The target was the UPF0235 protein EKL02_04625 from Burkholderiales: MSRKEGKPATACLRLQVQVMPNAKRTGVAGMHGDALKIRLQAQPVEGKANEALVRFVADALALPKSAVAVSHGATSRRKLLEIVAPGMTTESVREALLARANAE

The starting binder was a nanobody, numbered sequentially like the target: QVQLQESGGGLVQPGGSLRLSCAASGLTIKDYIVSWYRQAPGKERELVATTYGPSDITQYADSVKGRFTISRDNAKNTVSLQMNSLKPEDTAVYYCNLLVRRSGSFYDYWGQGTQVTVSS

Structure prediction before any mutation:
């Protein structure tokens, strides 16, 4: 029998991102340190930027929005995403997102 | 509170079929992500199939695509895994995993597992 309370998820990936709101186009802008830089068309209003980020990442990985969450940094440009992406690693997710930057 | 119970495992010959079931209590699964994982002796636990509630979106590991089908029955609060064309390499303990979102983070619950053995 499982425990009565959930444990912090072990079945998700964690990806550091740095967001650049109020951009002309949404897209991946490369790396800043260990964080993936993402430009967002969304206004720099906390709820709108997070919503746009989740939508972009989910769409880019062909996942529903429910598979992506901003777990840390909701009011910060530097954010931690938790992603449920079966068959991928954090590195393969980062590479997939970076590859989209090169195709633009 | 939240409990997941797997059933339906057993011994089956290659080419056979089994249907696994994961019954949840203490939480309605309709809106959450439910996955099946498996672990063979000496190997790491690997993802097999996922259903992303409340949508009908599903995903499968390449090794089981076309042979396994994940489905939900919200009325019974269960998730099933239909496994067809079974192979010896499918032998493993199969685990049900339920992901919930709390305070912006994912938390999960695991069942105890059910053994599937594919052998001639």

The site comprised the target's N-terminal stretch, M1 to C12, a helix, loop and strand spanning L61 to S71, and a strand and loop from E82 to M88. Every structure and outcome here came from computation, and nothing was measured. Each variant was built on the incumbent, the best design so far, and compared with it. Edited residues always belong to the binder, and their contact partners to the target.

## Variant 1: I33Q, Q59I, D108G

In CDR1, I33 rested on target V84, while Q59 in CDR2 grazed A62, L63 and P86. In CDR3, D108 lay against A9 and hydrogen-bonded to the backbone of K7 and T10.

The variant looked like a worse binder in the prediction, and the starting design stayed. No reliable pose emerged. Glutamine may have been too polar beside V84, or glycine too flexible to hold the backbone pairing.

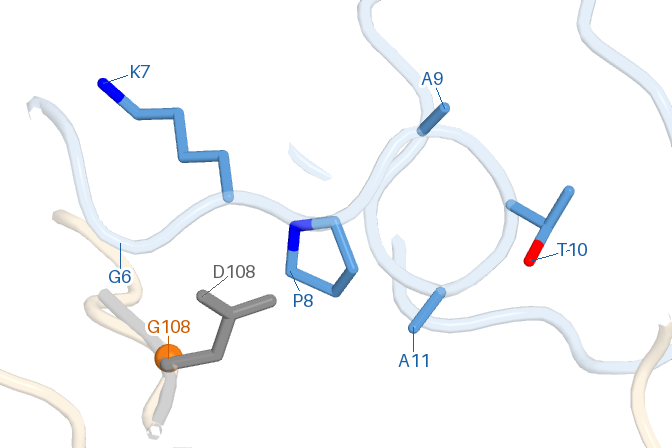
D108G near target K7, A9 and T10, with the old side chain gray, the new one orange and the target's residues blue. Here and below, any dashes link polar atoms that lie close in one sampled model; the text follows the consensus of the predictions, so the two can differ.

## Variant 2: I33W, L99A, Y107I

I33 and CDR3's L99 both touched target V84, and Y107 lay along G6, K7 and P8.

Once these edits were made, the predicted interaction was undermined, and the binder could not be placed with confidence. Enlarging one neighbour of V84 while shrinking another may have spoiled the fit.

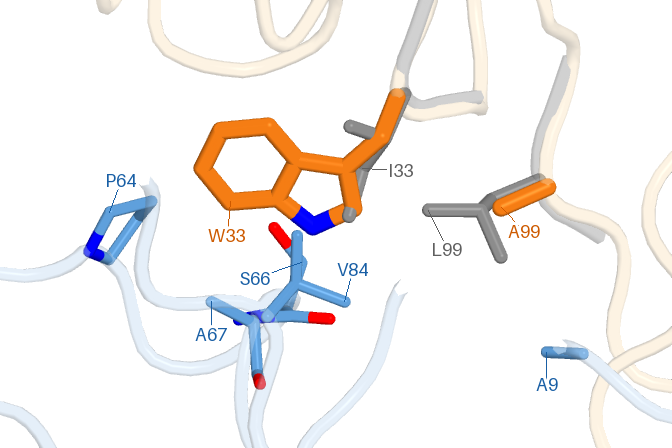
I33W and L99A laid onto the earlier pose, near target P64, A67 and V84.

## Variant 3: I33M, I57V, D108T

Besides I33 on V84 and D108 along K7 to T10, this variant altered CDR2's I57, which leaned on target P64.

These edits weakened the modelled interaction and left the pose uncertain. Valine may have had too little reach, and threonine removed a negative charge near the target's basic N-terminus.

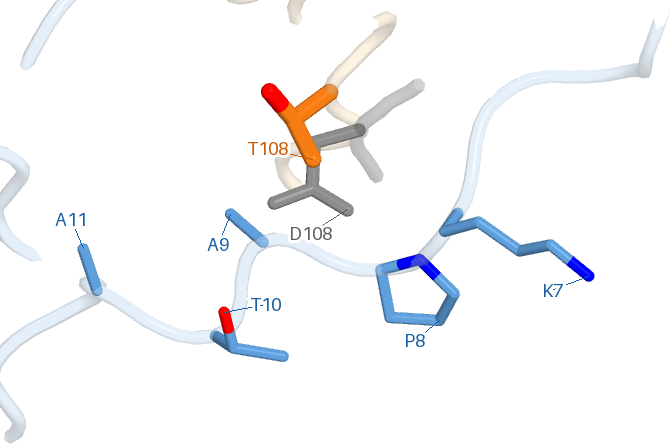
D108T near target K7, A9 and T10.

## Variant 4: L99I, S105L, D108L

All three edits fell in CDR3, where L99 met target V84, S105 brushed S71 and E82, and D108 bonded to the N-terminal backbone.

The predicted grip loosened, with no dependable pose. The new leucines put greasy side chains beside polar target groups, a plausible cost.

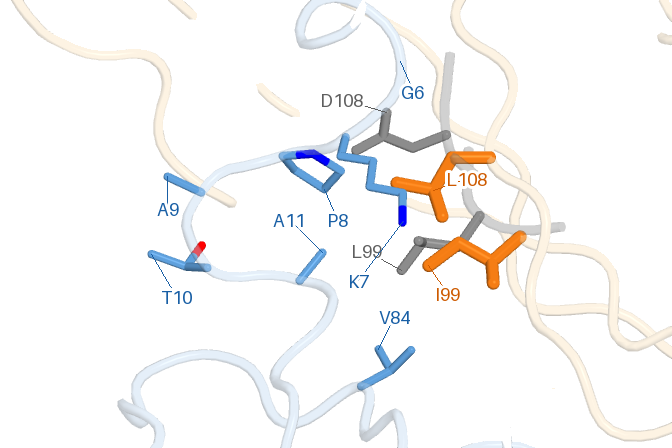
D108L and L99I near target K7, A9, T10 and V84.

## Variant 5: I33L, Y52I, G53N

Y52 in CDR2 covered target P64 and A67 and hydrogen-bonded to the backbone of V84, the residue that I33 touched. G53 only skimmed S66.

The variant was predicted to lose affinity, and its placement was unresolved. Isoleucine offers neither tyrosine's broad ring nor its hydroxyl, so both of Y52's roles may have suffered.

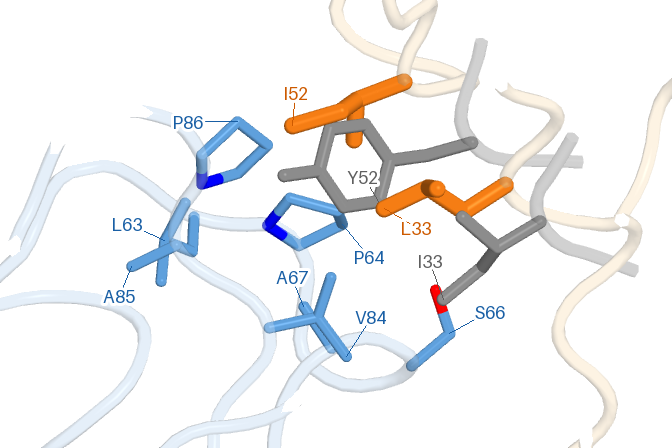
Y52I and I33L near target P64, A67 and V84.

## Variant 6: I33W, Y52W, Y109L

I33 and Y52 met the target around V84. In CDR3, Y109 lay against K4, E5 and G6 and hydrogen-bonded to the G6 backbone.

Predicted affinity probably sank below the incumbent's, and no pose was trustworthy. Two tryptophans may have crowded the same patch.

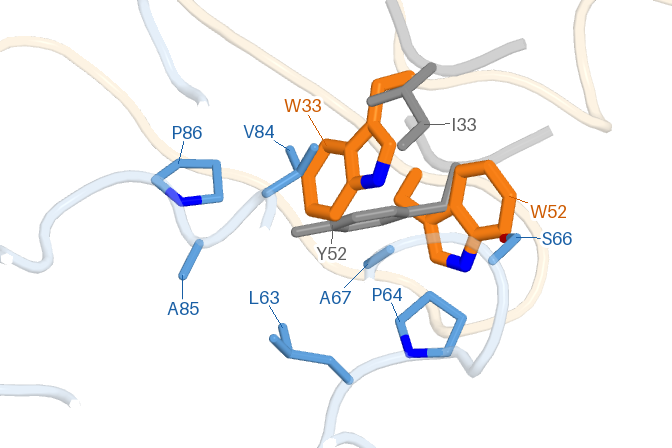
Y52W and I33W near target P64, A67 and V84.

## Variant 7: I33V, F106W, D108E

F106 in CDR3 touched target A67, A69, E82 and V84, with its backbone bonded to A9 and E82. I33 and D108 still held their starting contacts.

The variant looked like a better binder in the prediction and became the incumbent. W106 kept the A9 bond and settled against C12 and V84, while V33 only grazed V84 and P86. E108 retained the K7 pairing and A9 contact but lost the T10 bond. Framework L47 gained target G87, and Y107 left P8. The larger ring may have filled hydrophobic space better while glutamate preserved the charge, though no edit was tested alone.

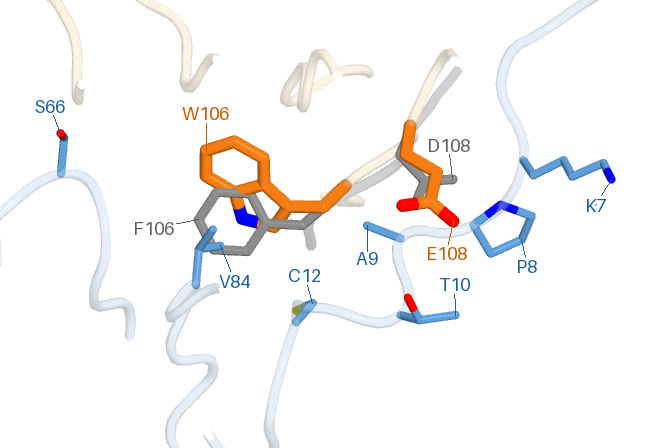
F106W and D108E near target K7, A9, C12 and V84.

## Variant 8: L99I, R101G, Y109G

L99 now only brushed target A9, A11, V84 and P86. R101 in CDR3 formed a salt bridge with E82, and Y109 rested on E5 and G6.

With these edits, the predicted interaction was severely undermined. The pose shifted: I99 met P8, T10 and V84, G101 paired with the S66 backbone, and G109 merely grazed M1. CDR1 gained contact with S66 and P64, while Y52 and I57 left P64. Losing the salt bridge and loosening CDR3 with two glycines probably outweighed the gains.

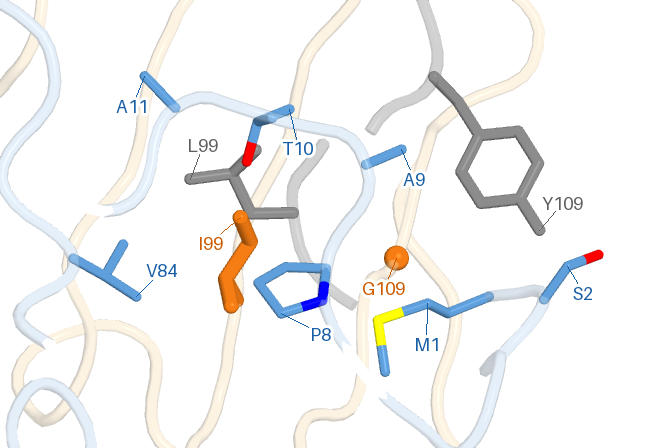
L99I and Y109G near target M1, P8, T10 and V84.

## Variant 9: Y52M, R101K, W106I

Y52 spanned target L63, P64, A67 and P86 and bonded to the V84 backbone. R101 paired with E82, and W106 bonded to A9 and touched C12 and V84.

These edits greatly weakened the modelled interaction, leaving no credible pose. Lysine kept the charge, but removing two large rings probably stripped away much of the hydrophobic contact.

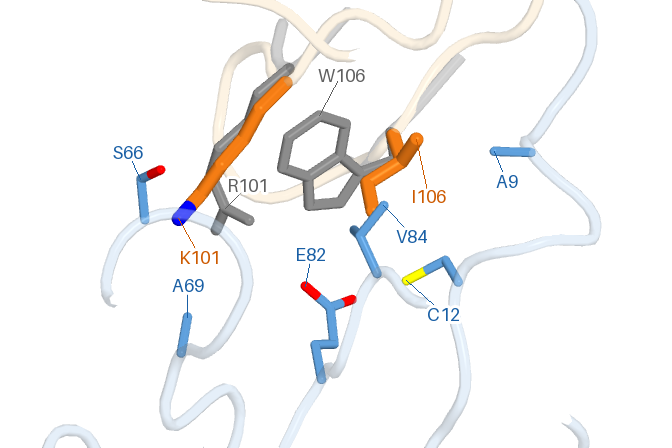
W106I and R101K laid onto the earlier pose, near target C12, E82 and V84.

## Variant 10: T50M, Q59F, E108K

In CDR2, T50 skimmed target P86 and Q59 hydrogen-bonded to the A62 backbone. E108 paired with the K7 backbone and touched A9.

The predicted grip loosened sharply, and the binder found no clear position. Phenylalanine cannot make glutamine's side-chain hydrogen bond, and lysine may have been repelled by target R3, K4 and K7.

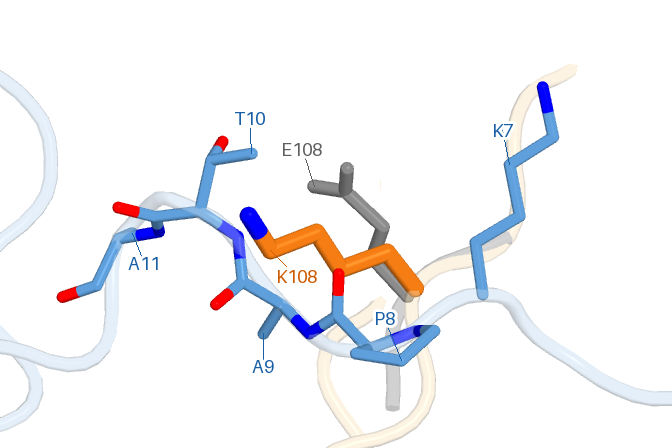
E108K laid onto the earlier pose, near target K7, A9 and T10.

## Variant 11: G53L, S55G, I57L

Within CDR2, G53 lightly touched target S66, S55 grazed P64, and I57 sat against P64.

The variant was expected to lose affinity, so variant 7 stayed. L53 still only skimmed S66, G55 had no lasting contact, L57 moved to L63, and L47 lost G87. These modest changes did not clearly explain the decline.

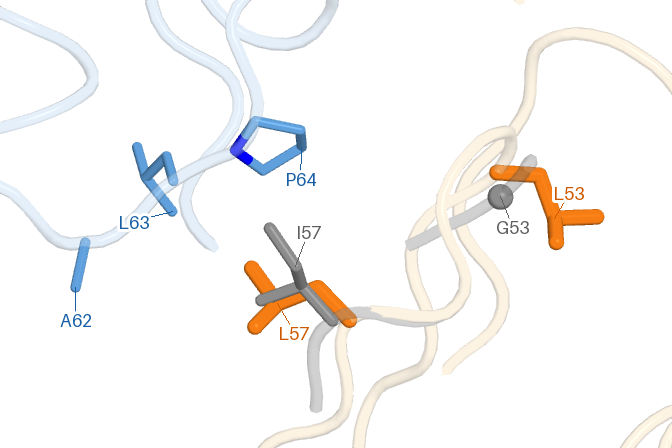
I57L and G53L near target A62, L63 and P64.

## Variant 12: Y32F, I57R, L99P

Y32 in CDR1 had no stable partner, I57 rested on target P64, and L99 made only glancing contacts, including one with V84.

Predicted affinity probably rose above the incumbent's, and all three edits were carried forward. In a shifted pose, F32 met S66 and P99 sat against V84. R57 hydrogen-bonded to the L61 backbone and lay along A62 and M88. D31's backbone bonded to S66 and V33 gained P64 and P86, while Y52 left P64 and L47 left G87. Arginine's reach may have suited the backbone carbonyls at the helix end, and proline may have stiffened CDR3.

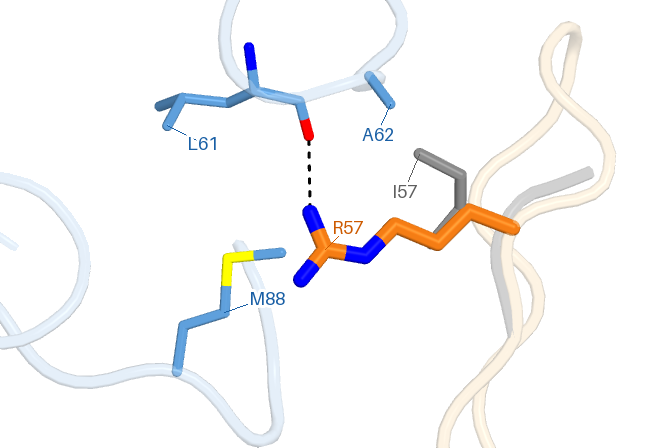
I57R near target L61, A62 and M88, with the old binder laid onto the new pose.

## Variant 13: G53E, R101Q, Y109D

G53 had no consistent contact. R101 touched target A69 and formed its salt bridge with E82, while Y109 lay on E5 and G6.

The variant looked like a far worse binder in the prediction, with no reliable pose. Glutamine gave up the charge pairing with E82, and aspartate near E5 may have added repulsion.

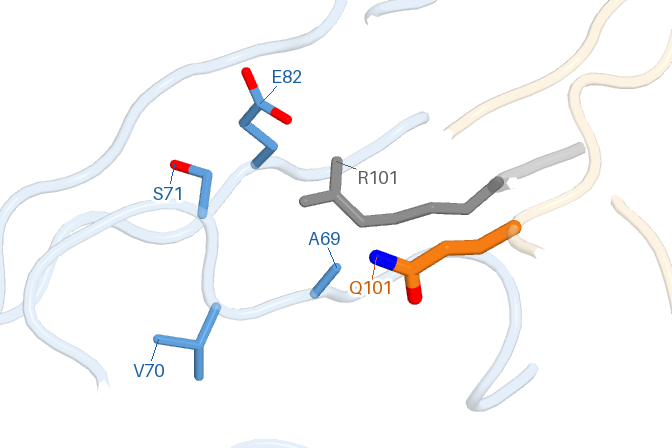
R101Q near target A69, S71 and E82.

## Variant 14: D31P, F32V, V33T

In CDR1, D31's backbone bonded to target S66, F32 leaned on that same serine, and V33 touched P64 and P86.

Once these edits were made, the computed interaction was badly undermined and the placement became uncertain. Proline may have distorted the loop, valine offered less surface, and threonine brought a hydroxyl to a nonpolar patch.

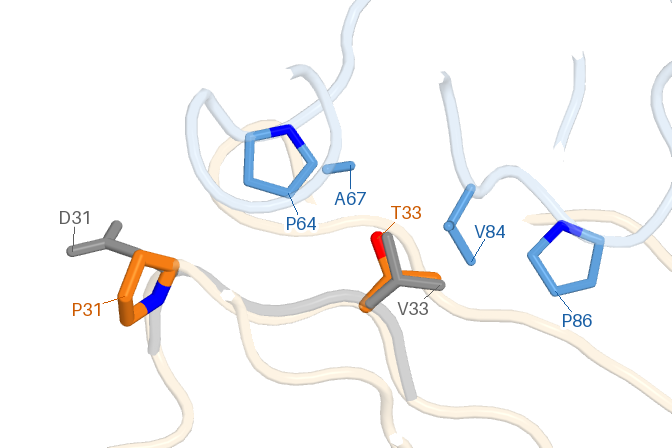
V33T and D31P laid onto the earlier pose, near target P64, V84 and P86.

## Variant 15: D31Y, Y52E, E108N

Y52 now lay against target L63, A85 and M88 and bonded to the P86 backbone. D31 bonded to S66, and E108 held K7 and A9.

These edits greatly weakened the predicted interaction, and no convincing pose remained. A charged glutamate among hydrophobic residues was a likely liability, as was losing the acid at 108.

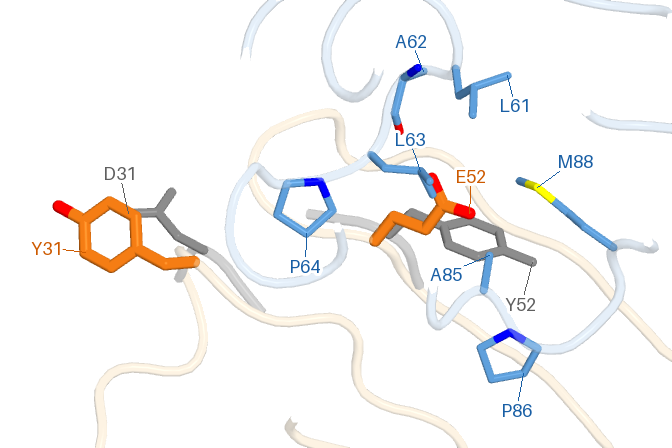
Y52E and D31Y laid onto the earlier pose, near target L63, A85, P86 and M88.

## Variant 16: P54Y, S55A, Y107V

In CDR2, P54 grazed target P64 and S55 hydrogen-bonded to the A62 backbone. Y107 ran along G6, K7 and P8.

The predicted grip tightened, and this variant became the incumbent. Neither Y54 nor A55 kept a steady contact, while V107 touched R3. R57 took up a bond to the A62 backbone, T50 met P86, and E108 bonded to the T10 backbone. The backbone pairings of W106 with A9 and E108 with K7 disappeared, as did Y109's contact with E5. The benefit was probably indirect, arising as neighbouring residues resettled.

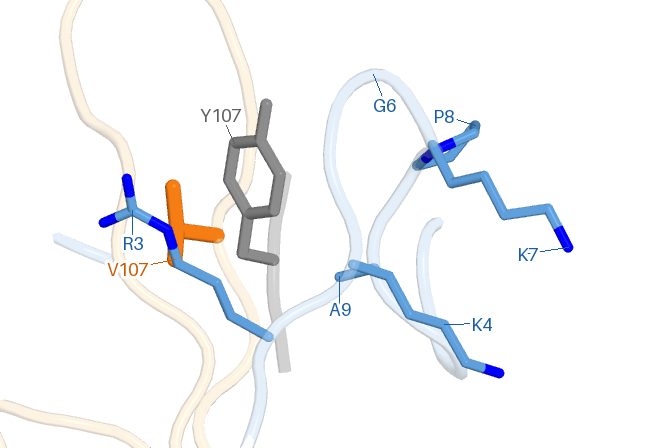
Y107V near target R3, G6, K7 and P8.

## What the target wants

The best design was variant 16, which combined the edits of variants 7, 12 and 16. It was predicted to bind far better than the start, with a confidently modelled interface: QVQLQESGGGLVQPGGSLRLSCAASGLTIKDFVVSWYRQAPGKERELVATTYGYADRTQYADSVKGRFTISRDNAKNTVSLQMNSLKPEDTAVYYCNLPVRRSGSWVEYWGQGTQVTVSS

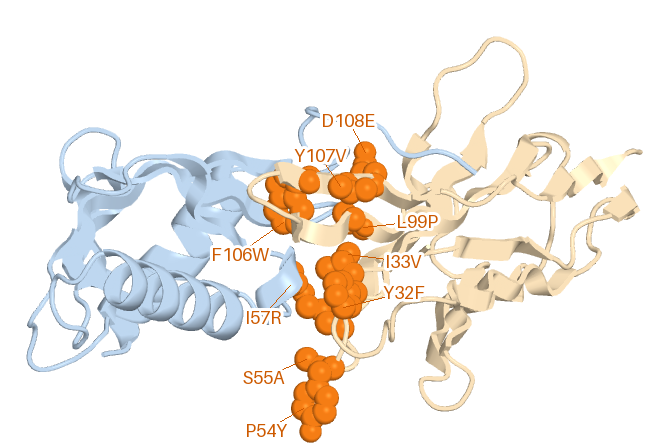
The final complex, with the target pale blue, the binder pale orange and side chains that differ from the start as orange spheres.

Because edits always came in threes, preferences at single positions remain inferences. The predictions favored nonpolar cover over target P64, V84 and P86, supplied by compact V33 and P99 and a large W106, with F32 beside S66. They favored tyrosine at 52, its ring against L63 and A85 and its hydroxyl available to the target's backbone. Around this core, they favored arginine at 57 for the L61 and A62 backbone, arginine at 101 for E82, and an acidic residue at 108 beside A9 and T10.

The predictions argued against replacing Y52 or R101, putting bulky or polar side chains at 33, and removing or reversing the charge at 108. Variants that replaced Y109 also fared worse, although it was not among the final design's main contacts.